Q: What surface of the target does the binder cover?

A: The target is a YlxM family DNA-binding protein from Pumilibacter, possibly just one domain of it. The binder, a nanobody, covers a largely helical surface of hydrophobic side chains mixed with charged ones. Every structure and binding effect here comes from modelling, and none is an experimental measurement.

Q: These are the sequences, with the nanobody numbered straight along its chain, without an antibody scheme.

Target: MKDYTYLALMDIYGDALTEKQRDMLADYYERDYSLSEIADNFGVSRQAVHSAVKQSEESLSEFESKFKIRFFVSEIAKRLQDIKRDCNGCADAAKKVAELEEFIRSVYGTVR

Starting nanobody: QVQLVESGGGSVQAGGSLRLSCAASGNTSSILLMGWFRQGPGKEREGVASILRIGGPTYYTDSVKGRFTISQDNAKNTIYLQMNSLKPEDTAMYFCAGLVLSLGGGLSLTLGWYWGRGTQVTVSS

Predicted structure:
Amino acid sequence: MKDYTYLALMDIYGDALTEKQRDMLADYYERDYSLSEIADNFGVSRQAVHSAVKQSEESLSEFESKFKIRFFVSEIAKRLQDIKRDCNGCADAAKKVAELEEFIRSVYGTVR
Amino acid sequence: QVQLVESGGGSVQAGGSLRLSCAASGNTSSILLMGWFRQGPGKEREGVASILRIGGPTYYTDSVKGRFTISQDNAKNTIYLQMNSLKPEDTAMYFCAGLVLSLGGGLSLTLGWYWGRGTQVTVSS
């Protein structure tokens, strides 16, 4: 079964991959093609596609383990959604902004 | 908008050293990650080194570990790549890149990569 959590990593780190890697992963995850369909499209063996997809997944995972940008962005997005949902109450918005500032400080050291 | 301008490329003998610089301008507080990528003759572009803007974590591709060092000067919005013990295989166009987080209308987040134009590094044997 495909691990669609790689879609989020592709959105973040995809430009750090080669164009061929990006195109193959887009076929695999965004267009949901089989390895055989991708192999036909690229004119290579199914095994070559499988190896390229696996190597690309390993690269994306290594970037995230070191930099955690997907995690950081998802946490900001959650807090922004809380602000949007609660914006009809000004006091609630101020509290949510303070919580977002504290999260940024905990990751980046200092927020002023 | 973020602009990235590389400098420091040139020609050097094998075993020599070069230091690349990449100055960022524009909305630089939105840059989360910066790095160096390279593309040699007839090859696909590959990542070389990356650094998180707030400092700490770095990444290096295996072929440059121990020889190249990425660093940053946040006061100047600049990253550097110190390249030592250069080999002919390091010959490439070197690109600076930055991953930018933007807040759009409706409080939506977007991420995008911005690229410099590149600086040529040539290592002769």

Each trial is compared with the incumbent, the best design so far. What happens with Ser50Tyr in CDR2 and Trp113Phe in CDR3?

A: Predicted binding is essentially unchanged, so the starting design remains the incumbent. Ser50 touches the target's Phe67, while tyrosine also reaches Ala16 and Phe63. Phe113 still lies against the target's Asp15 but, lacking the indole NH, loses the hydrogen bond to the Ile12 backbone. A gain and a loss may be cancelling.

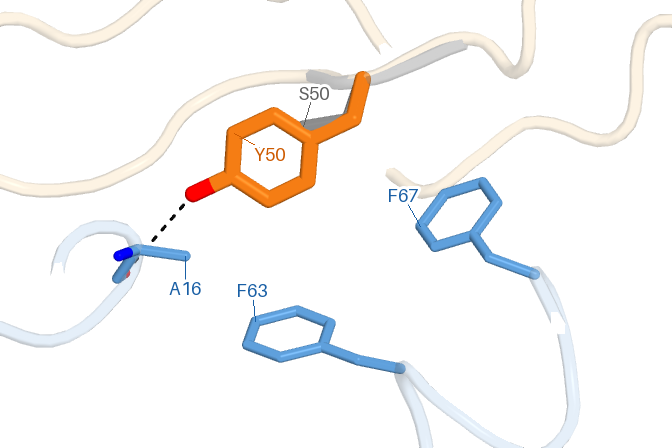
Ser50Tyr near the target's Ala16, Phe63 and Phe67, with the old binder laid onto the new pose; old side chains are gray, new ones orange and target residues blue. Here and below, any dashes link polar atoms that lie close in one sampled model; a bond that most other predictions lack is treated as absent in the text.

Q: What about Ile51Trp in CDR2?

A: It underperforms in silico. Ile51 only grazes the target's Phe67, and the variant cannot be placed reliably. Contacts explain little here, though the bulky ring may disturb the nanobody's own packing.

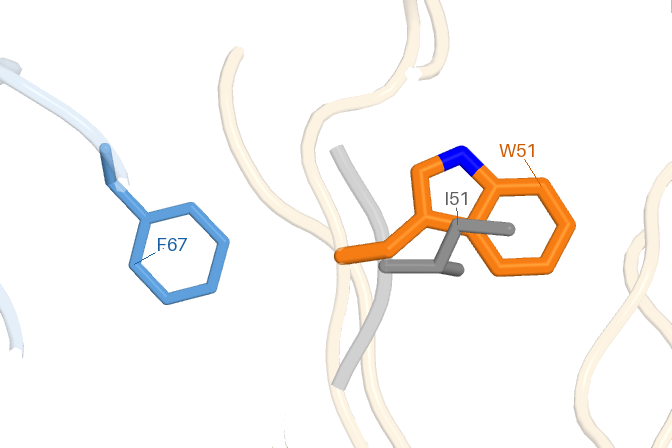
Ile51Trp beside the target's Phe67.

Q: And Leu109Trp in CDR3?

A: Predicted affinity falls. Leucine rests on the target's Ile76, Ala77 and Leu80; tryptophan keeps the latter two but trades Ile76 for Val73. Both side chains are hydrophobic, so the flat ring probably fits this helix face less well.

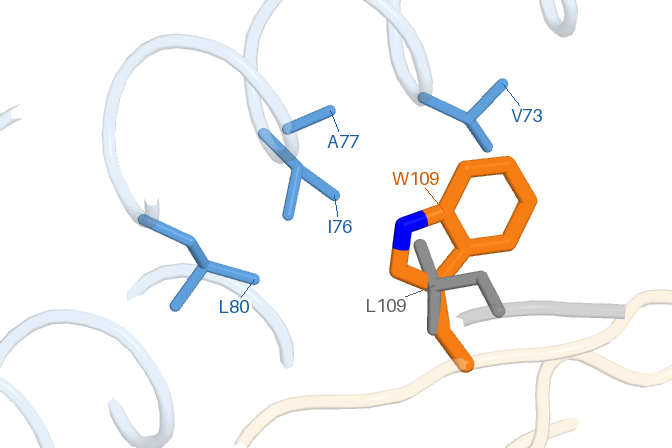
Leu109Trp with the target's Val73, Ile76, Ala77 and Leu80.

Q: How does Leu111Val in CDR3 fare?

A: Predicted affinity is higher, and this becomes the incumbent. Valine touches the target's Ile12 and Val73, just as leucine does. Elsewhere, the binder's Pro57 gains contact with Lys66, and its Leu107 forms a backbone hydrogen bond to Lys84. The shorter side chain may let the binder settle more closely.

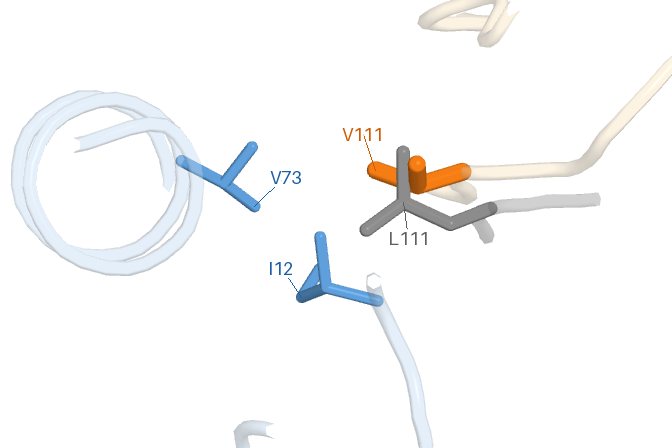
Leu111Val against the target's Ile12 and Val73.

Q: What comes of Ile54Leu in CDR2 with Leu107Gly, Thr110Ser and Gly112Lys in CDR3?

A: Predicted binding is sharply reduced. The pose shifts, position 54 leaves the target's Val107 and Tyr108, and the binder's position 107 leaves Leu80 and Lys84. Positions 110 and 112 make no lasting contact before or after. Lost hydrophobic packing is a likely cause, but no single mutation can be blamed.

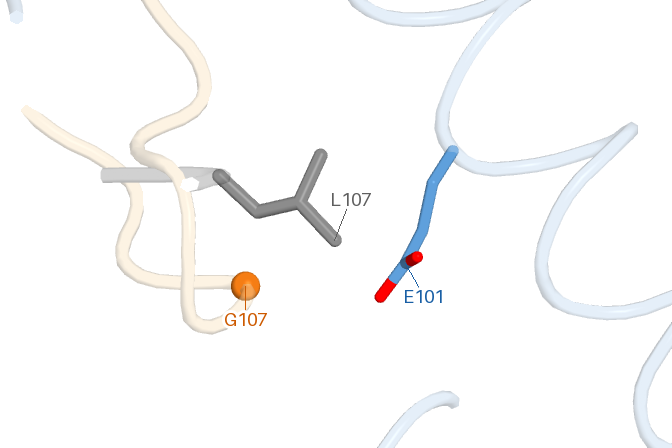
Leu107Gly with the target's Glu101, the old binder laid onto the new pose.

Q: And Leu52Asn and Thr58Val in CDR2, with Leu99Val and Leu107Tyr in CDR3?

A: The variant underperforms badly in silico, and its binding arrangement is uncertain. In the incumbent, Leu52 covers the target's Phe67 and Ile69, Leu99 meets Ile69, Leu107 lies on Leu80 and Lys84, and Thr58 only brushes Lys66 and Phe67. Polar asparagine plausibly suits that oily patch poorly, though the other mutations may contribute.

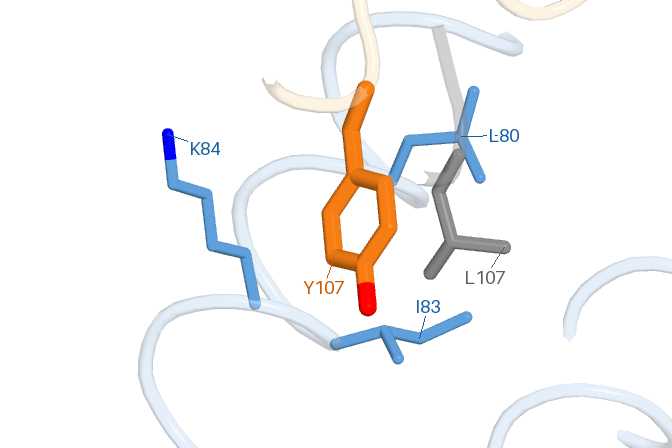
Leu107Tyr with the target's Leu80, Ile83 and Lys84.

Q: What do Tyr59Lys in CDR2 and Leu103Ile in CDR3 do?

A: Predicted affinity is far lower, and no dependable pose emerges. The incumbent's Tyr59 lies against the target's Glu62, Phe63 and Phe67, and its Leu103 against Leu80. Replacing a ring with a flexible, charged chain looks the more disruptive mutation, but this trial cannot separate them.

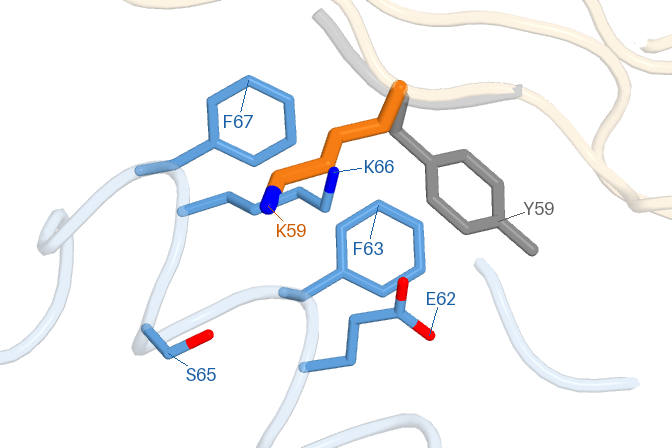
Tyr59Lys, laid onto the earlier design's pose, with the target's Glu62, Phe63, Ser65, Lys66 and Phe67.

Q: What about Leu32Asp in CDR1?

A: Predicted affinity falls steeply. Leu32 nestles among the target's Ile69, Phe72 and Tyr108, whereas the variant has no trustworthy placement. Burying a carboxylate there would strip away its water with no positive partner to compensate, which probably explains the loss.

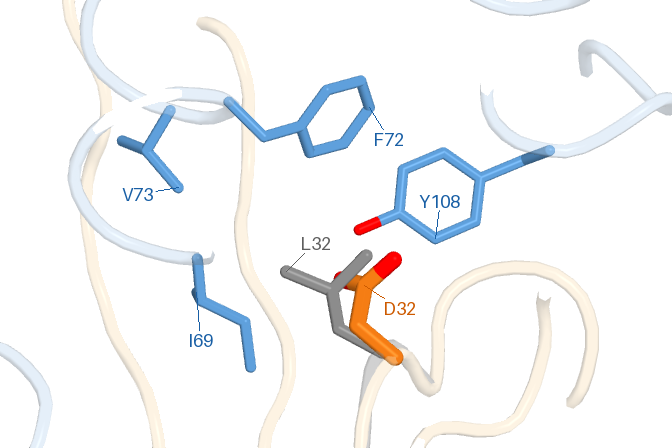
Leu32Asp, laid onto the earlier design's pose, with the target's Ile69, Phe72, Val73 and Tyr108.

Q: How does Trp113Lys in CDR3 do?

A: Predicted binding is reduced. Lysine forms a salt bridge with the target's Asp15 and hydrogen-bonds to the backbone of Asp11 instead of Ile12. Other contacts rearrange, with the binder's Leu32 losing Phe72 and its Tyr59 losing Glu62. The new charge pair apparently does not repay the loss of the ring.

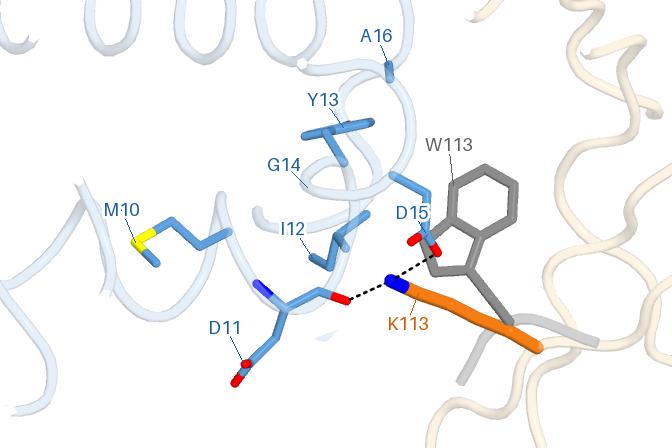
Trp113Lys beside the target's stretch from Met10 to Ala16, including Asp11, Ile12 and Asp15.

Q: What about Leu103Ile with Gly106Asp, both in CDR3?

A: This pair outperforms the incumbent in silico and is carried forward. Isoleucine keeps leucine's contact with the target's Leu80. Asp106 gives up glycine's backbone hydrogen bond to Lys84 and only skims that residue, so the contacts do not explain the gain. Since Ile103 is tolerated here, Lys59 becomes the likelier culprit in the earlier pairing.

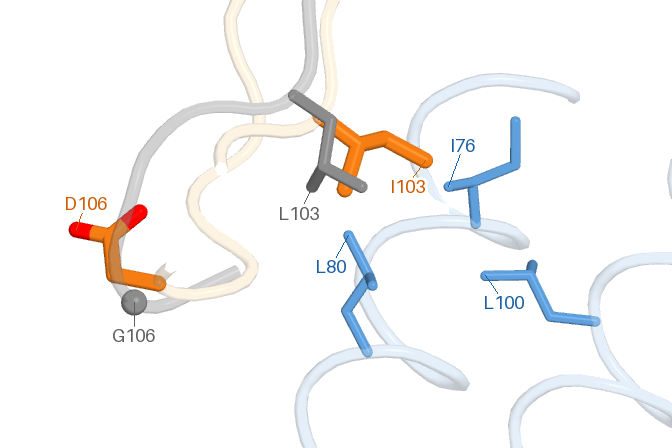
Leu103Ile and Gly106Asp, with the target's Ile76, Leu80 and Leu100.

Q: And Ser50Met, Pro57Ala and Tyr59His in CDR2, with Gly112Pro in CDR3?

A: Predicted affinity rises, and all four enter the incumbent. Methionine extends serine's contact with the target's Phe67 to Ala16 and Phe63. Ala57 stays on Phe67, and His59 preserves tyrosine's contacts with Glu62, Phe63, Lys66 and Phe67. Pro112, like glycine, makes no stable contact, though it may stiffen the loop. Fuller hydrophobic packing at position 50 is an appealing explanation, but the credit belongs to the group.

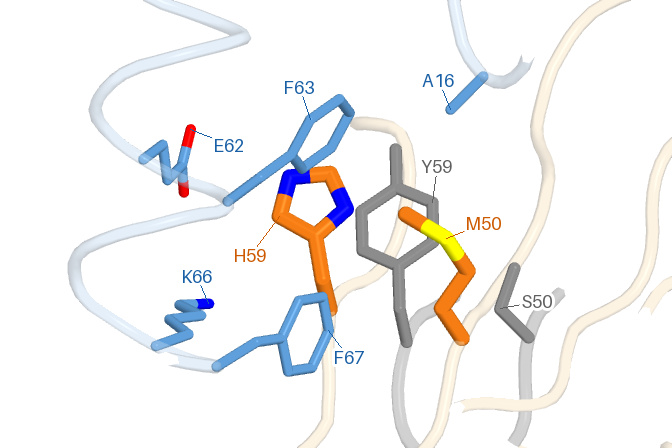
Tyr59His and Ser50Met with the target's Ala16, Glu62, Phe63, Lys66 and Phe67.

Q: What follows from Met50Ser with Ala57Ile in CDR2?

A: Predicted affinity is lower. Serine retains the target's Phe67 but gives up Ala16 and Phe63, while Ile57 adds Lys66 to alanine's contact with Phe67. This supports a role for methionine, although isoleucine could carry its own penalty.

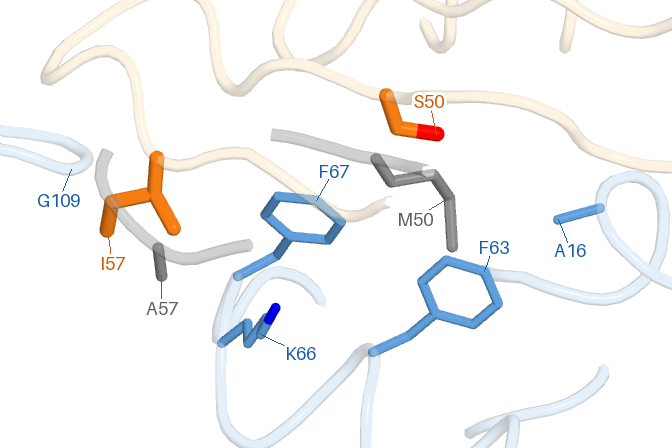
Met50Ser and Ala57Ile with the target's Ala16, Phe63, Lys66, Phe67 and Gly109.

Q: What does Trp113Arg in CDR3 do?

A: Predicted binding is greatly reduced, and the model cannot settle on a pose. The incumbent's tryptophan lies on the target's Asp15 and Ala16 and hydrogen-bonds to the Ile12 backbone. Taken with the lysine and phenylalanine trials, this suggests that an aromatic ring serves better than a positive charge, despite the nearby acid.

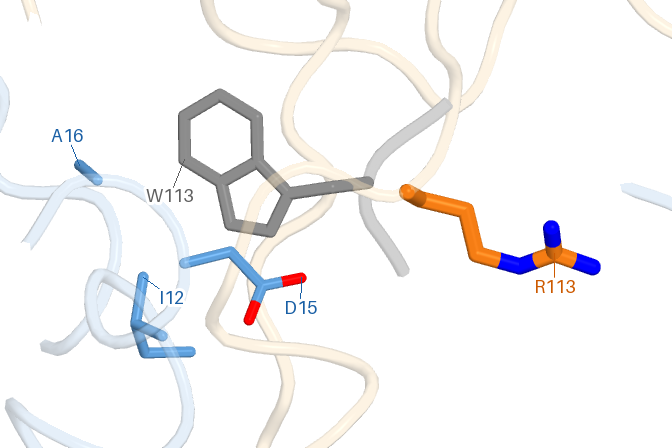
Trp113Arg, laid onto the earlier design's pose, with the target's Ile12, Asp15 and Ala16.

Q: How about Leu52Phe in CDR2?

A: It underperforms the incumbent in silico. Phenylalanine touches the target's Phe67 and Ile69, as leucine does, so the contacts alone give no reason. The rigid ring may fit less comfortably between them.

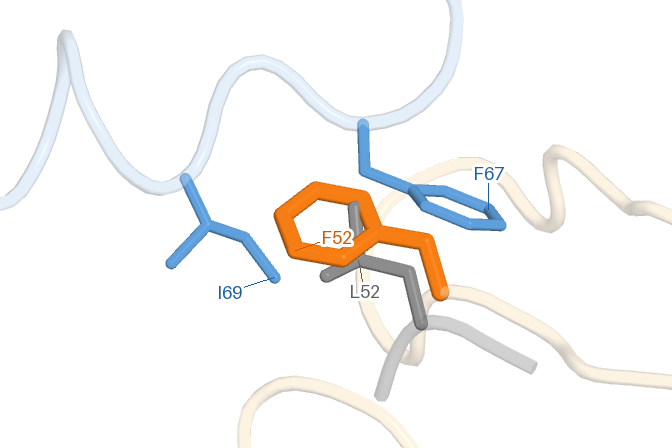
Leu52Phe against the target's Phe67 and Ile69.

Q: And Ser30Arg in CDR1 with Leu52Tyr in CDR2?

A: Predicted affinity falls. Neither serine nor arginine at position 30 engages the target consistently, and tyrosine keeps leucine's contacts with Phe67 and Ile69. The result echoes phenylalanine and suggests a poor fit for rings, though arginine is not ruled out.

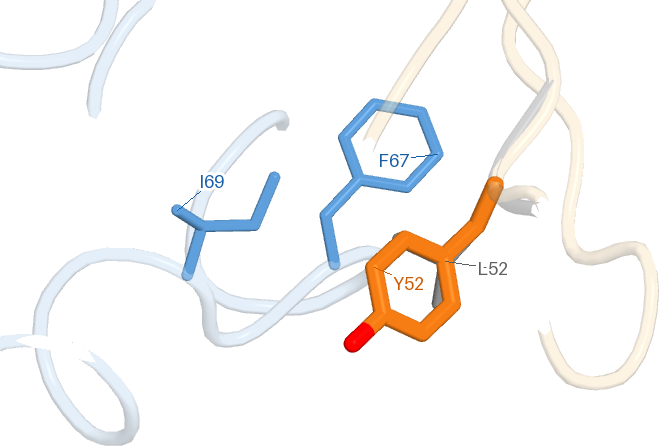
Leu52Tyr with the target's Phe67 and Ile69, the old binder laid onto the new pose.

Q: What about Leu52Ile in CDR2 with Leu101Tyr in CDR3?

A: Predicted binding is about the same, so the incumbent stands. Ile52 keeps the target's Phe67 and Ile69 and adds Tyr108. The binder's position 101 leaves Ile76 and Ile104 for the target's Glu101, and its Leu107 loses Leu80. Isoleucine seems acceptable at 52, though opposing effects could be hidden.

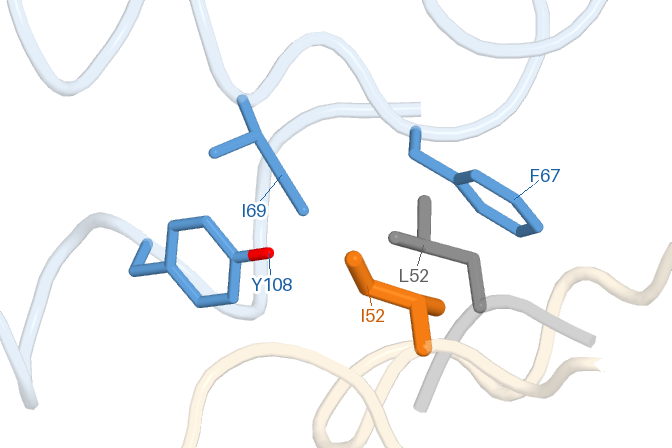
Leu52Ile with the target's Phe67, Ile69 and Tyr108.

Q: Which design is best overall?

A: The one carrying Ser50Met, Pro57Ala, Tyr59His, Leu103Ile, Gly106Asp, Leu111Val and Gly112Pro. It far outperforms the starting design in silico, and its interface is predicted with confidence.

Final nanobody: QVQLVESGGGSVQAGGSLRLSCAASGNTSSILLMGWFRQGPGKEREGVAMILRIGGATHYTDSVKGRFTISQDNAKNTIYLQMNSLKPEDTAMYFCAGLVLSIGGDLSLTVPWYWGRGTQVTVSS

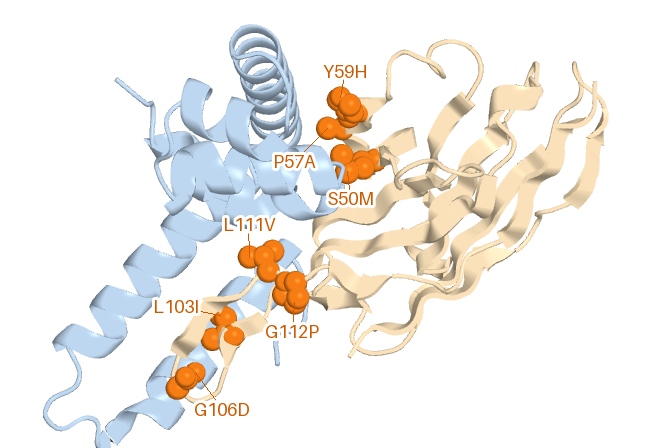
The whole final complex, with the target pale blue, the binder pale orange and side chains that differ from the start as orange spheres.

Q: What does this target want from a binder?

A: The predictions favor well-fitted hydrophobic side chains. The binder's Leu32, Leu33, Leu52 and Leu99 gather around the target's Ile69, with leucine or perhaps isoleucine preferred at 52. Met50 and a ring at 59, histidine or tyrosine, cover Phe63 and Phe67, while Ile54 meets Tyr108. In CDR3, Leu101, Ile103, Leu107 and Leu109 lie across the target's Ile76, Leu80, Leu100 and Ile104. Compact Val111 suits Ile12 and Val73, and Trp113 supplies both a ring and a hydrogen bond to the Ile12 backbone. Several of these preferences rest on contacts or grouped mutations alone.

The predictions argue against aspartate at 32, positive charge at 113 and probably 59, bulky rings at 51, 52 and 109, and probably stripping the side chain from the binder's position 107.